# Designing a minibinder for the HIRAN protein of Porticoccaceae bacterium

The target is a HIRAN protein from Porticoccaceae bacterium.

Target sequence: MAQLMKRRDFINNLLVLPVLGFFPAGQPVVKPTTDQTGDLLLQETPIAGFHYYDGEIIFYDLYSGMALELRREPDNRKDSNAIEIYCPLGKLGYVPRAANTTLAQMMDRGIALKAELTQVKESIDTWEMARFKVWV

Starting binder: DEEELDEFFEELKERFEEFLEKFIENGDADEDDILDFMMDFEQFMIAVRSQADSGESIEEIIEDAEEQLEEMLEDAEQ

Co-folded model of the target and the binder:
């Protein structure tokens, strides 16, 4: 029988309730680290399928801020809006289906998208091991 | 409320695990089918969490998620 992930291995998502009380709203300065060019953040999501490609093999070579390449895969049999995610060391997975439609349409119209890793961590929930952002 | 949504996520994981065990025991699926099914479930969980983060109604999230899960399980049985 194929090895199944145990239910407990899925549970320990400490979605830290980040102190809702601590924020957020209205604090001025937060975006001085937005880069100087006035780039527009489009989204930040998990990398889908990270467990099934090269990410685990190269996990300790990955770091927040590493540049990523997005590649359209319009002939993907499961999703014609599919977008692959590569780093210099290999394939990391896909943009999640829930978040790929607008990006795919932008790329199909020749709009250049920039992407980079924002979080890499060990996690029992494999869909939480890597996150990345996309901007223009 | 948030506690209700957390309990729902655990229910989804339990239903998926139970189905997967039966799916494998019936012997109709090869390794590629099992991996495809696990990948589809991962995409489903990402979508549900995204809806919760965006502030959609918990009732709507649960209704949509249950419908999507049922469709996914039916497709896997065919």
């Amino acid at each position: 029988m194929a090895q199944l992930m145990k239910r407990r291995d899925f549970i320990n998502n400490l979605l830290v309730l980040p102190v809702l009380g601590f924020f957020p709203a209205g604090q001025p300065v937060v975006k001085p680290t937005t880069d100087q060019t006035g780039d527009l953040l489009l989204q930040e999501t998990p990398i889908a399928g990270f467990h099934y490609y090269d990410g685990e093999i190269i996990f300790y070579d990955l770091y927040s801020g590493m540049a990523l390449e997005l590649r359209r895969e319009p002939d993907n049999r499961k999703d014609s809006n599919a977008i692959e995610i590569y780093c210099p060391l290999g394939k990391l997975g896909y943009v999640p289906r829930a978040a790929n439609t607008t990006l795919a349409q932008m790329m199909d119209r020749g709009i250049a998208l920039k992407a980079e890793l924002t979080q890499v961590k060990e996690s029992i929930d494999t869909w939480e091991m890597a996150r990345f952002k996309v901007w223009v | 409320d948030e506690e209700e949504l957390d309990e729902f996520f655990e229910e989804l994981k339990e239903r998926f695990e139970e189905f997967l065990e039966k799916f494998i025991e019936n012997g109709d699926a090869d390794e590629d089918d099992i991996l495809d099914f696990m990948m589809d479930f991962e995409q489903f969980m990402i979508a549900v969490r995204s809806q919760a983060d965006s502030g959609e109604s918990i009732e709507e999230i649960i209704e949509d998620a249950e419908e999507q899960l049922e469709e996914m399980l039916e497709d896997a049985e065919q």

All structures and outcomes here are computed predictions, and none has been checked by experiment.

## Trial 1: Gln43Asn/Glu60Gln

Binder Gln43 lies in helix 2 and Glu60 in helix 3. Their contacts are unknown, because the starting design cannot be reliably placed on the target. The variant is predicted to bind better and becomes the best design so far. Asn43 rests against target Arg97 and hydrogen-bonds to its backbone, while Gln60 has no lasting partner. The shorter amide may help anchor helix 2, though neither substitution is tested alone.

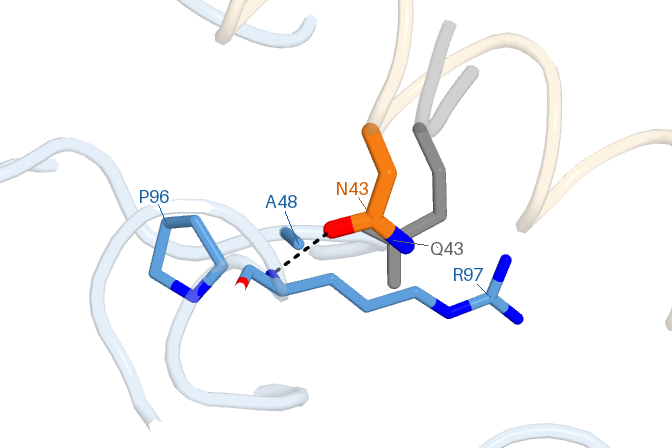
Gln43Asn beside target Ala48, Pro96 and Arg97, with the old side chain gray, the new one orange and target residues blue. The close-ups each come from a single predicted structure, whose polar contacts are dashed; the text follows the consensus of the predictions, so the two can differ.

## Trial 2: Glu17Asp

Glu17, in binder helix 1, makes no persistent contact with the target. Shortening it is predicted to be tolerated, with no real gain, and is not kept. Asp17 is equally unengaged, which probably explains the neutral result. The binder moves somewhat, bringing its Lys13 against target Asp125 and its Met39 away from target Tyr52.

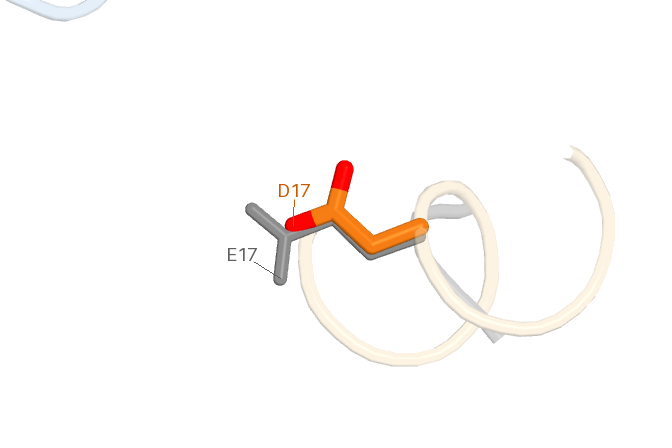
Glu17Asp, with no target residue near enough to show.

## Trial 3: Lys13Phe/Glu21Met

In helix 1, binder Lys13 forms a salt bridge with target Asp125 and leans on Trp127, while binder Glu21 has no regular partner. The pair is predicted to destabilize the complex and is dropped. The binder's position becomes uncertain. Phenylalanine cannot pair with an aspartate's charge, a plausible cause, although Met21 may contribute.

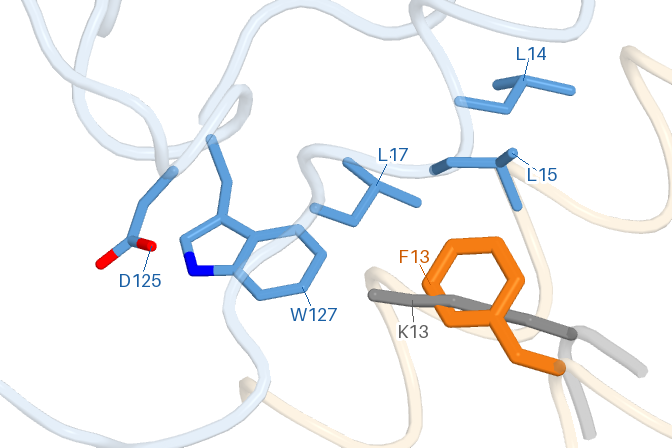
Lys13Phe with target Leu14, Leu15, Leu17, Asp125 and Trp127.

## Trial 4: Asp40Ile/Glu42Asp

Both positions are in binder helix 2. Asp40 makes salt bridges to target Lys78 and Arg97, and Glu42 lies against target Tyr52 and Trp127 while hydrogen-bonding to Thr126. The modelled interaction gets weaker, so neither substitution stays. The binder docks differently, with Ile40 disengaged. Asp42 hydrogen-bonds to target Thr126 and the Gly49 backbone but misses both rings. Lost charge pairing and shorter reach could each be responsible.

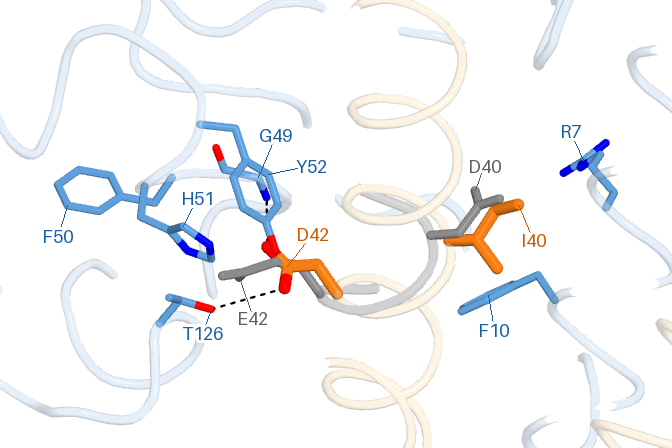
Asp40Ile/Glu42Asp on superposed binders, with target residues including Gly49, Tyr52 and Thr126.

## Trial 5: Phe41Ala/Asn43Ala/Ile46Met

Along binder helix 2, Phe41 touches target Trp127, Asn43 holds the backbone of target Arg97, and Ile46 nestles among target Pro46, Ala48, Pro96 and Trp127. This variant scores far below the best design so far and is discarded. No dependable binding mode emerges. It removes a ring and a hydrogen-bonding group and reshapes a hydrophobic contact all at once, so the blame cannot be divided.

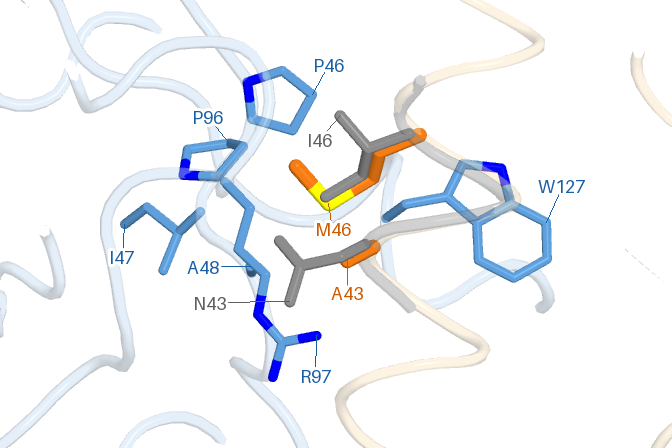
Asn43Ala and Ile46Met superposed on the earlier complex, near target Pro46, Ala48, Pro96, Arg97 and Trp127.

## Trial 6: Ile46Tyr

Binder Ile46 occupies the nonpolar pocket formed by target Pro46, Ala48, Pro96 and Trp127. Tyrosine here is predicted to be highly damaging, and isoleucine stays. This one substitution is enough to leave the binder without a well-defined position. The pocket probably has no room for a long, rigid ring with a polar tip.

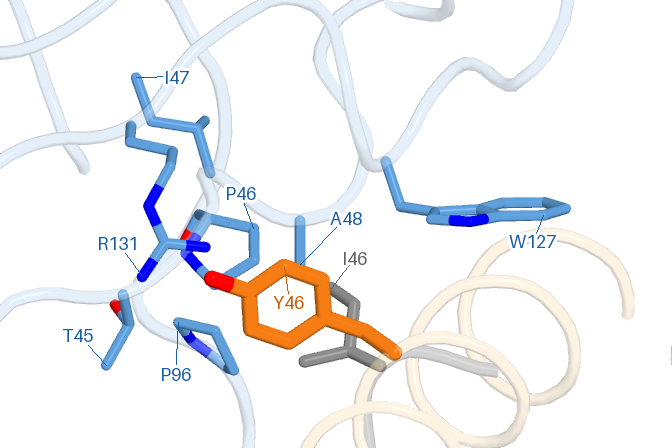
Ile46Tyr superposed on the earlier complex, among target Pro46, Ala48, Pro96 and Trp127.

## Trial 7: Glu2Asp/Phe37Leu/Ile62Lys

Binder Glu2, Phe37 and Ile62 sit in helices 1, 2 and 3 respectively, and none consistently touches the target. Together the substitutions are predicted to be advantageous, and all three are carried forward. The new side chains do not engage the target either, but the binder settles a little differently and its Asp33 gains a salt bridge to target Arg77. The effect seems indirect and cannot be assigned to one position.

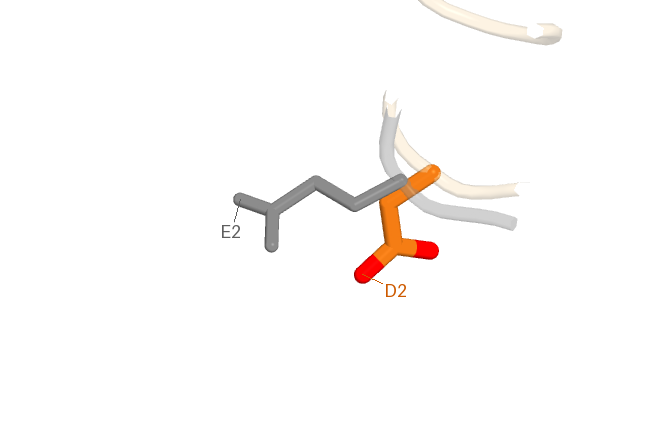
Glu2Asp, with no target residue in range.

## Trial 8: Leu35Phe

Leu35, in binder helix 2, rests on target Tyr52. With phenylalanine the modelled interaction gets stronger, making this the best design so far. Phe35 reaches both Tyr52 and Tyr53 of the target, and the wider aromatic contact is the likely benefit. The binder adjusts its position and gives up the bridge from its Asp33 to target Arg77, so that bridge appears dispensable.

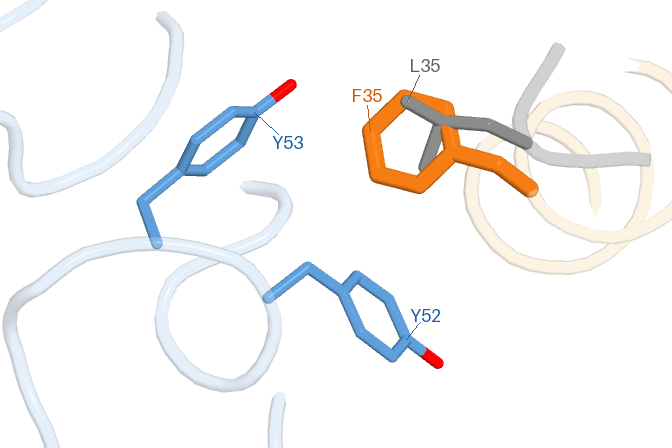
Leu35Phe next to target Tyr52 and Tyr53.

## Trial 9: Asp40Trp/Glu42Asp

Binder Asp40 pairs with target Lys78 and Arg97. Binder Glu42 hydrogen-bonds to target Thr126 and the Gly49 backbone, and contacts Tyr52 and Trp127. The variant is predicted to bind much worse and is set aside.

In the displaced complex, Trp40 meets target Leu14, and Asp42 keeps only the Gly49 bond. Binder Phe23 picks up target Arg7 and Ile11, but binder Phe41 and Ile46 both leave Trp127. The new contacts apparently cannot replace the salt bridges and central packing. As in trial 4, the two positions change together, so their effects remain entangled.

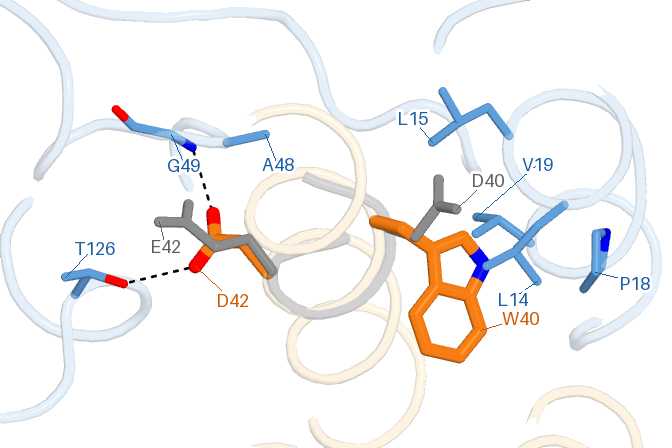
Asp40Trp/Glu42Asp on superposed binders, with target residues including Leu14, Gly49 and Thr126.

## Trial 10: Ile46Val/Ser54Ile

Binder Ile46 contacts target Pro46, Ala48, Pro96 and Trp127, whereas Ser54, further along helix 2, has no stable partner. These substitutions are predicted to destabilize the complex severely and are not adopted. The binder cannot be placed with confidence. Valine is one carbon smaller and may underfill the pocket, but an effect of Ile54 cannot be excluded.

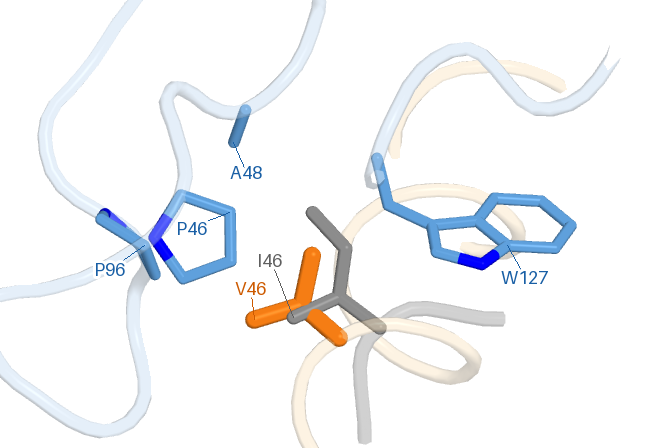
Ile46Val with target Pro46, Ala48, Pro96 and Trp127.

## Trial 11: Met38Trp/Ile46Thr/Arg49Asn

In binder helix 2, Met38 touches target Tyr52, Ile46 fills its pocket, and Arg49 forms a salt bridge with target Glu128. The combination scores far below the best design so far, which stands. The docking is again unresolved. Added bulk at 38, a hydroxyl in the nonpolar pocket and the lost charge at 49 are all possible causes.

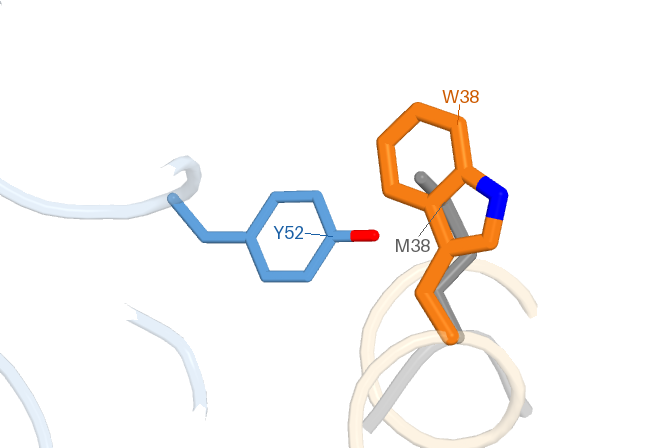
Met38Trp superposed on the earlier complex, beside target Tyr52.

## Trial 12: Glu42Val/Ser54Ala/Glu56Lys

Binder Glu42 links target Gly49, Tyr52, Thr126 and Trp127. Binder Ser54, and Glu56 in the following loop, make no sustained contact. The set is predicted to be very damaging and is dropped. No reliable arrangement is found. Val42 is the main suspect, since its short side chain cannot hydrogen-bond, although it is not tested alone.

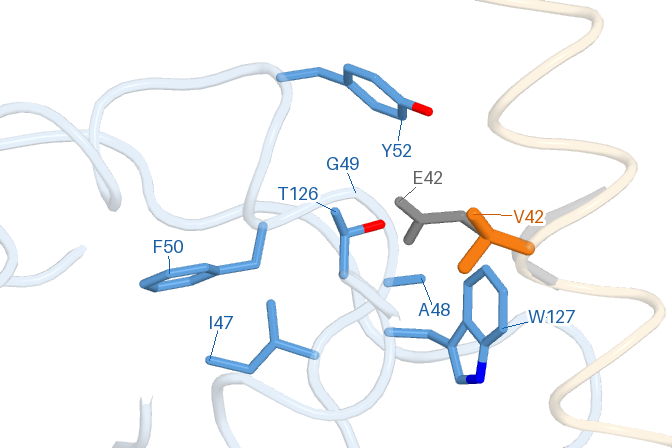
Glu42Val superposed on the earlier complex, near target Gly49, Tyr52, Thr126 and Trp127.

## Trial 13: Asp32Thr/Phe35Trp/Ser54Glu

Binder Phe35 lies against target Tyr52 and Tyr53, while Asp32 and Ser54, in the same helix, have no consistent partners. The modelled interaction gets much weaker, and the variant is not kept. The binder moves, yet Trp35 still meets both tyrosines, Thr32 just grazes target Arg77, and Glu54 stays free. These contacts do not explain so large a loss.

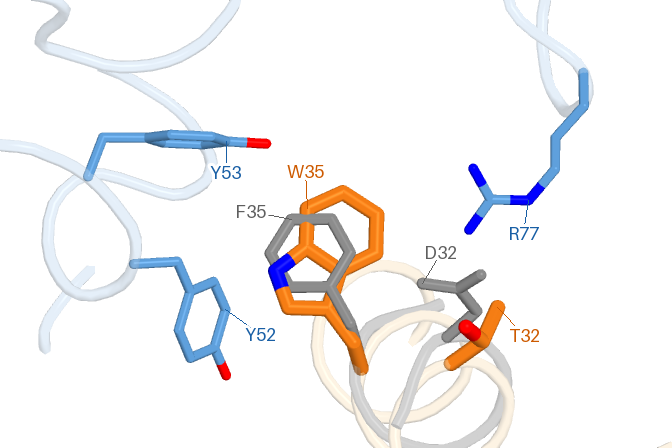
Asp32Thr and Phe35Trp with target Tyr52, Tyr53 and Arg77.

## Trial 14: Phe35Leu/Met38Lys

Binder Phe35 covers target Tyr52 and Tyr53, and binder Met38 also touches Tyr52. The pair is predicted to stabilize the complex, and both substitutions are carried forward. Leu35 and Lys38 each contact Tyr52, and binder Asp33 regains its bridge to target Arg77.

Because position 35 reverts, this design differs from that of trial 7 only by Met38Lys, which points to lysine as the useful change. Its aliphatic stem can lie along the tyrosine ring while its charge may suit an acidic binder surface.

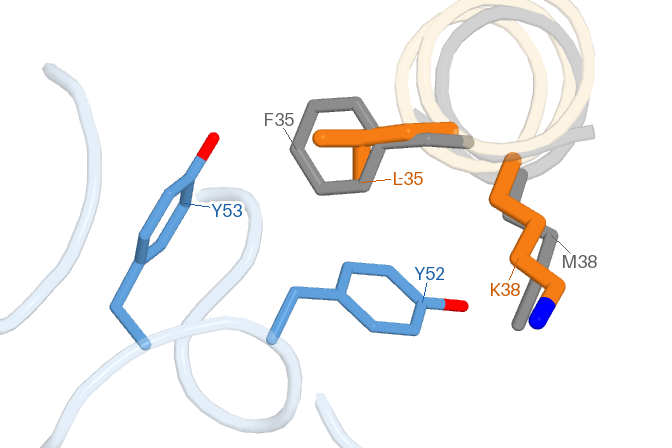
Phe35Leu/Met38Lys beside target Tyr52 and Tyr53.

## Trial 15: Ser50Glu/Ser57Leu

Neither binder Ser50, in helix 2, nor Ser57, in the next loop, keeps in contact with the target. The variant is predicted to bind worse, so both serines remain. The replacements find no partners either, and the bridge from binder Asp33 to target Arg77 disappears. Trial 8 improves despite losing that bridge, so it is at most a partial explanation.

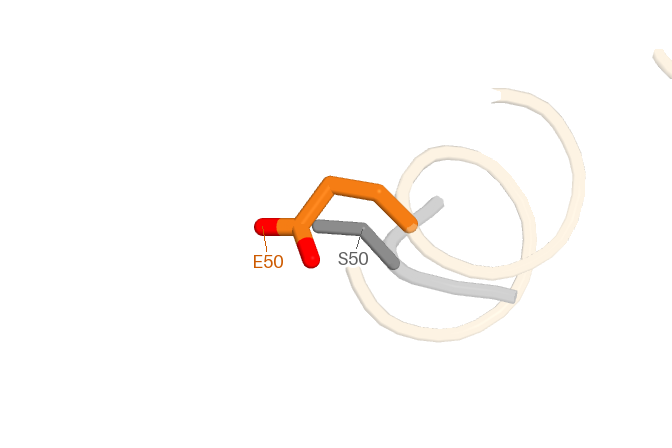
Ser50Glu, with no target residue close enough to draw.

## Trial 16: Met39Arg

Met39, in binder helix 2, fits against target Ala48, Gly49 and Tyr52. Arginine is predicted to destabilize the complex greatly, and methionine stays. The binder no longer has a clear placement. The likely reason is that a bulky charged group fits poorly against this close, largely nonpolar surface.

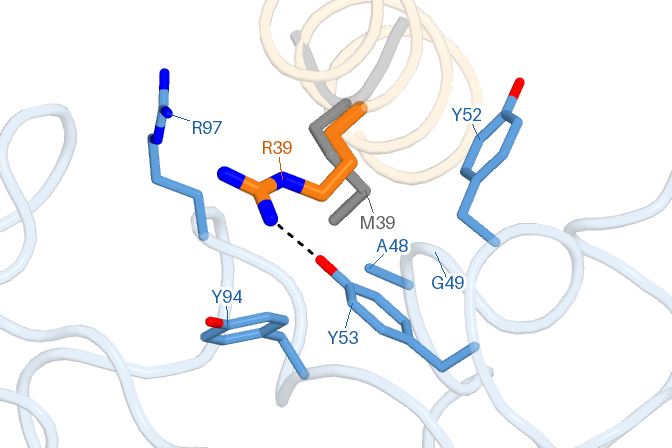
Met39Arg with target Ala48, Gly49, Tyr52, Tyr53, Tyr94 and Arg97.

## The final design

The best design overall comes from trial 14 and carries Glu2Asp/Phe37Leu/Met38Lys/Gln43Asn/Glu60Gln/Ile62Lys. It is predicted to bind far better than the start, with a confidently modelled interface.

Final binder: DDEELDEFFEELKERFEEFLEKFIENGDADEDDILDLKMDFENFMIAVRSQADSGESIEQIKEDAEEQLEEMLEDAEQ

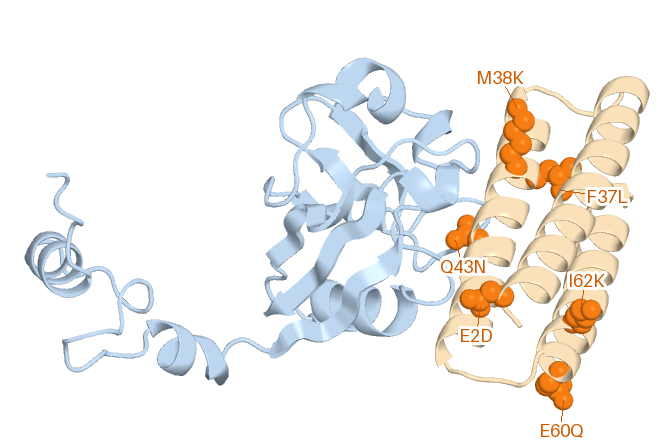
The final complex, with the target pale blue, the binder pale orange and side chains that differ from the start as orange spheres.

## What the predictions favor

Binder helix 2 carries most of the interface. The predictions favor a hydrophobic center, with Ile46 in the pocket of target Pro46, Ala48, Pro96 and Trp127, and Met39 against target Ala48, Gly49 and Tyr52. Binder Phe41 and Met45 also cover Trp127. At target Tyr52, binder Lys38 is preferred to methionine, and leucine or phenylalanine can serve at 35.

Around this center, the favored polar residues are Glu42, long enough to reach target Gly49, Thr126 and both nearby rings, and Asn43, bonding to the target Arg97 backbone. Charges complement the target: binder Asp33 and Asp36 pair with Arg77, Asp40 with Lys78 and Arg97, Lys13 with Asp125, and Arg49 with Glu128. Binder Glu10 remains near the like-charged target Asp125, an untested mismatch.

The clearest things to avoid are tyrosine at binder position 46 and arginine at 39, each predicted to be very damaging alone. Other replacements of Ile46, shortening Glu42, and removing the charge at 13, 40 or 49 are also disfavored, though that evidence comes only from combined substitutions.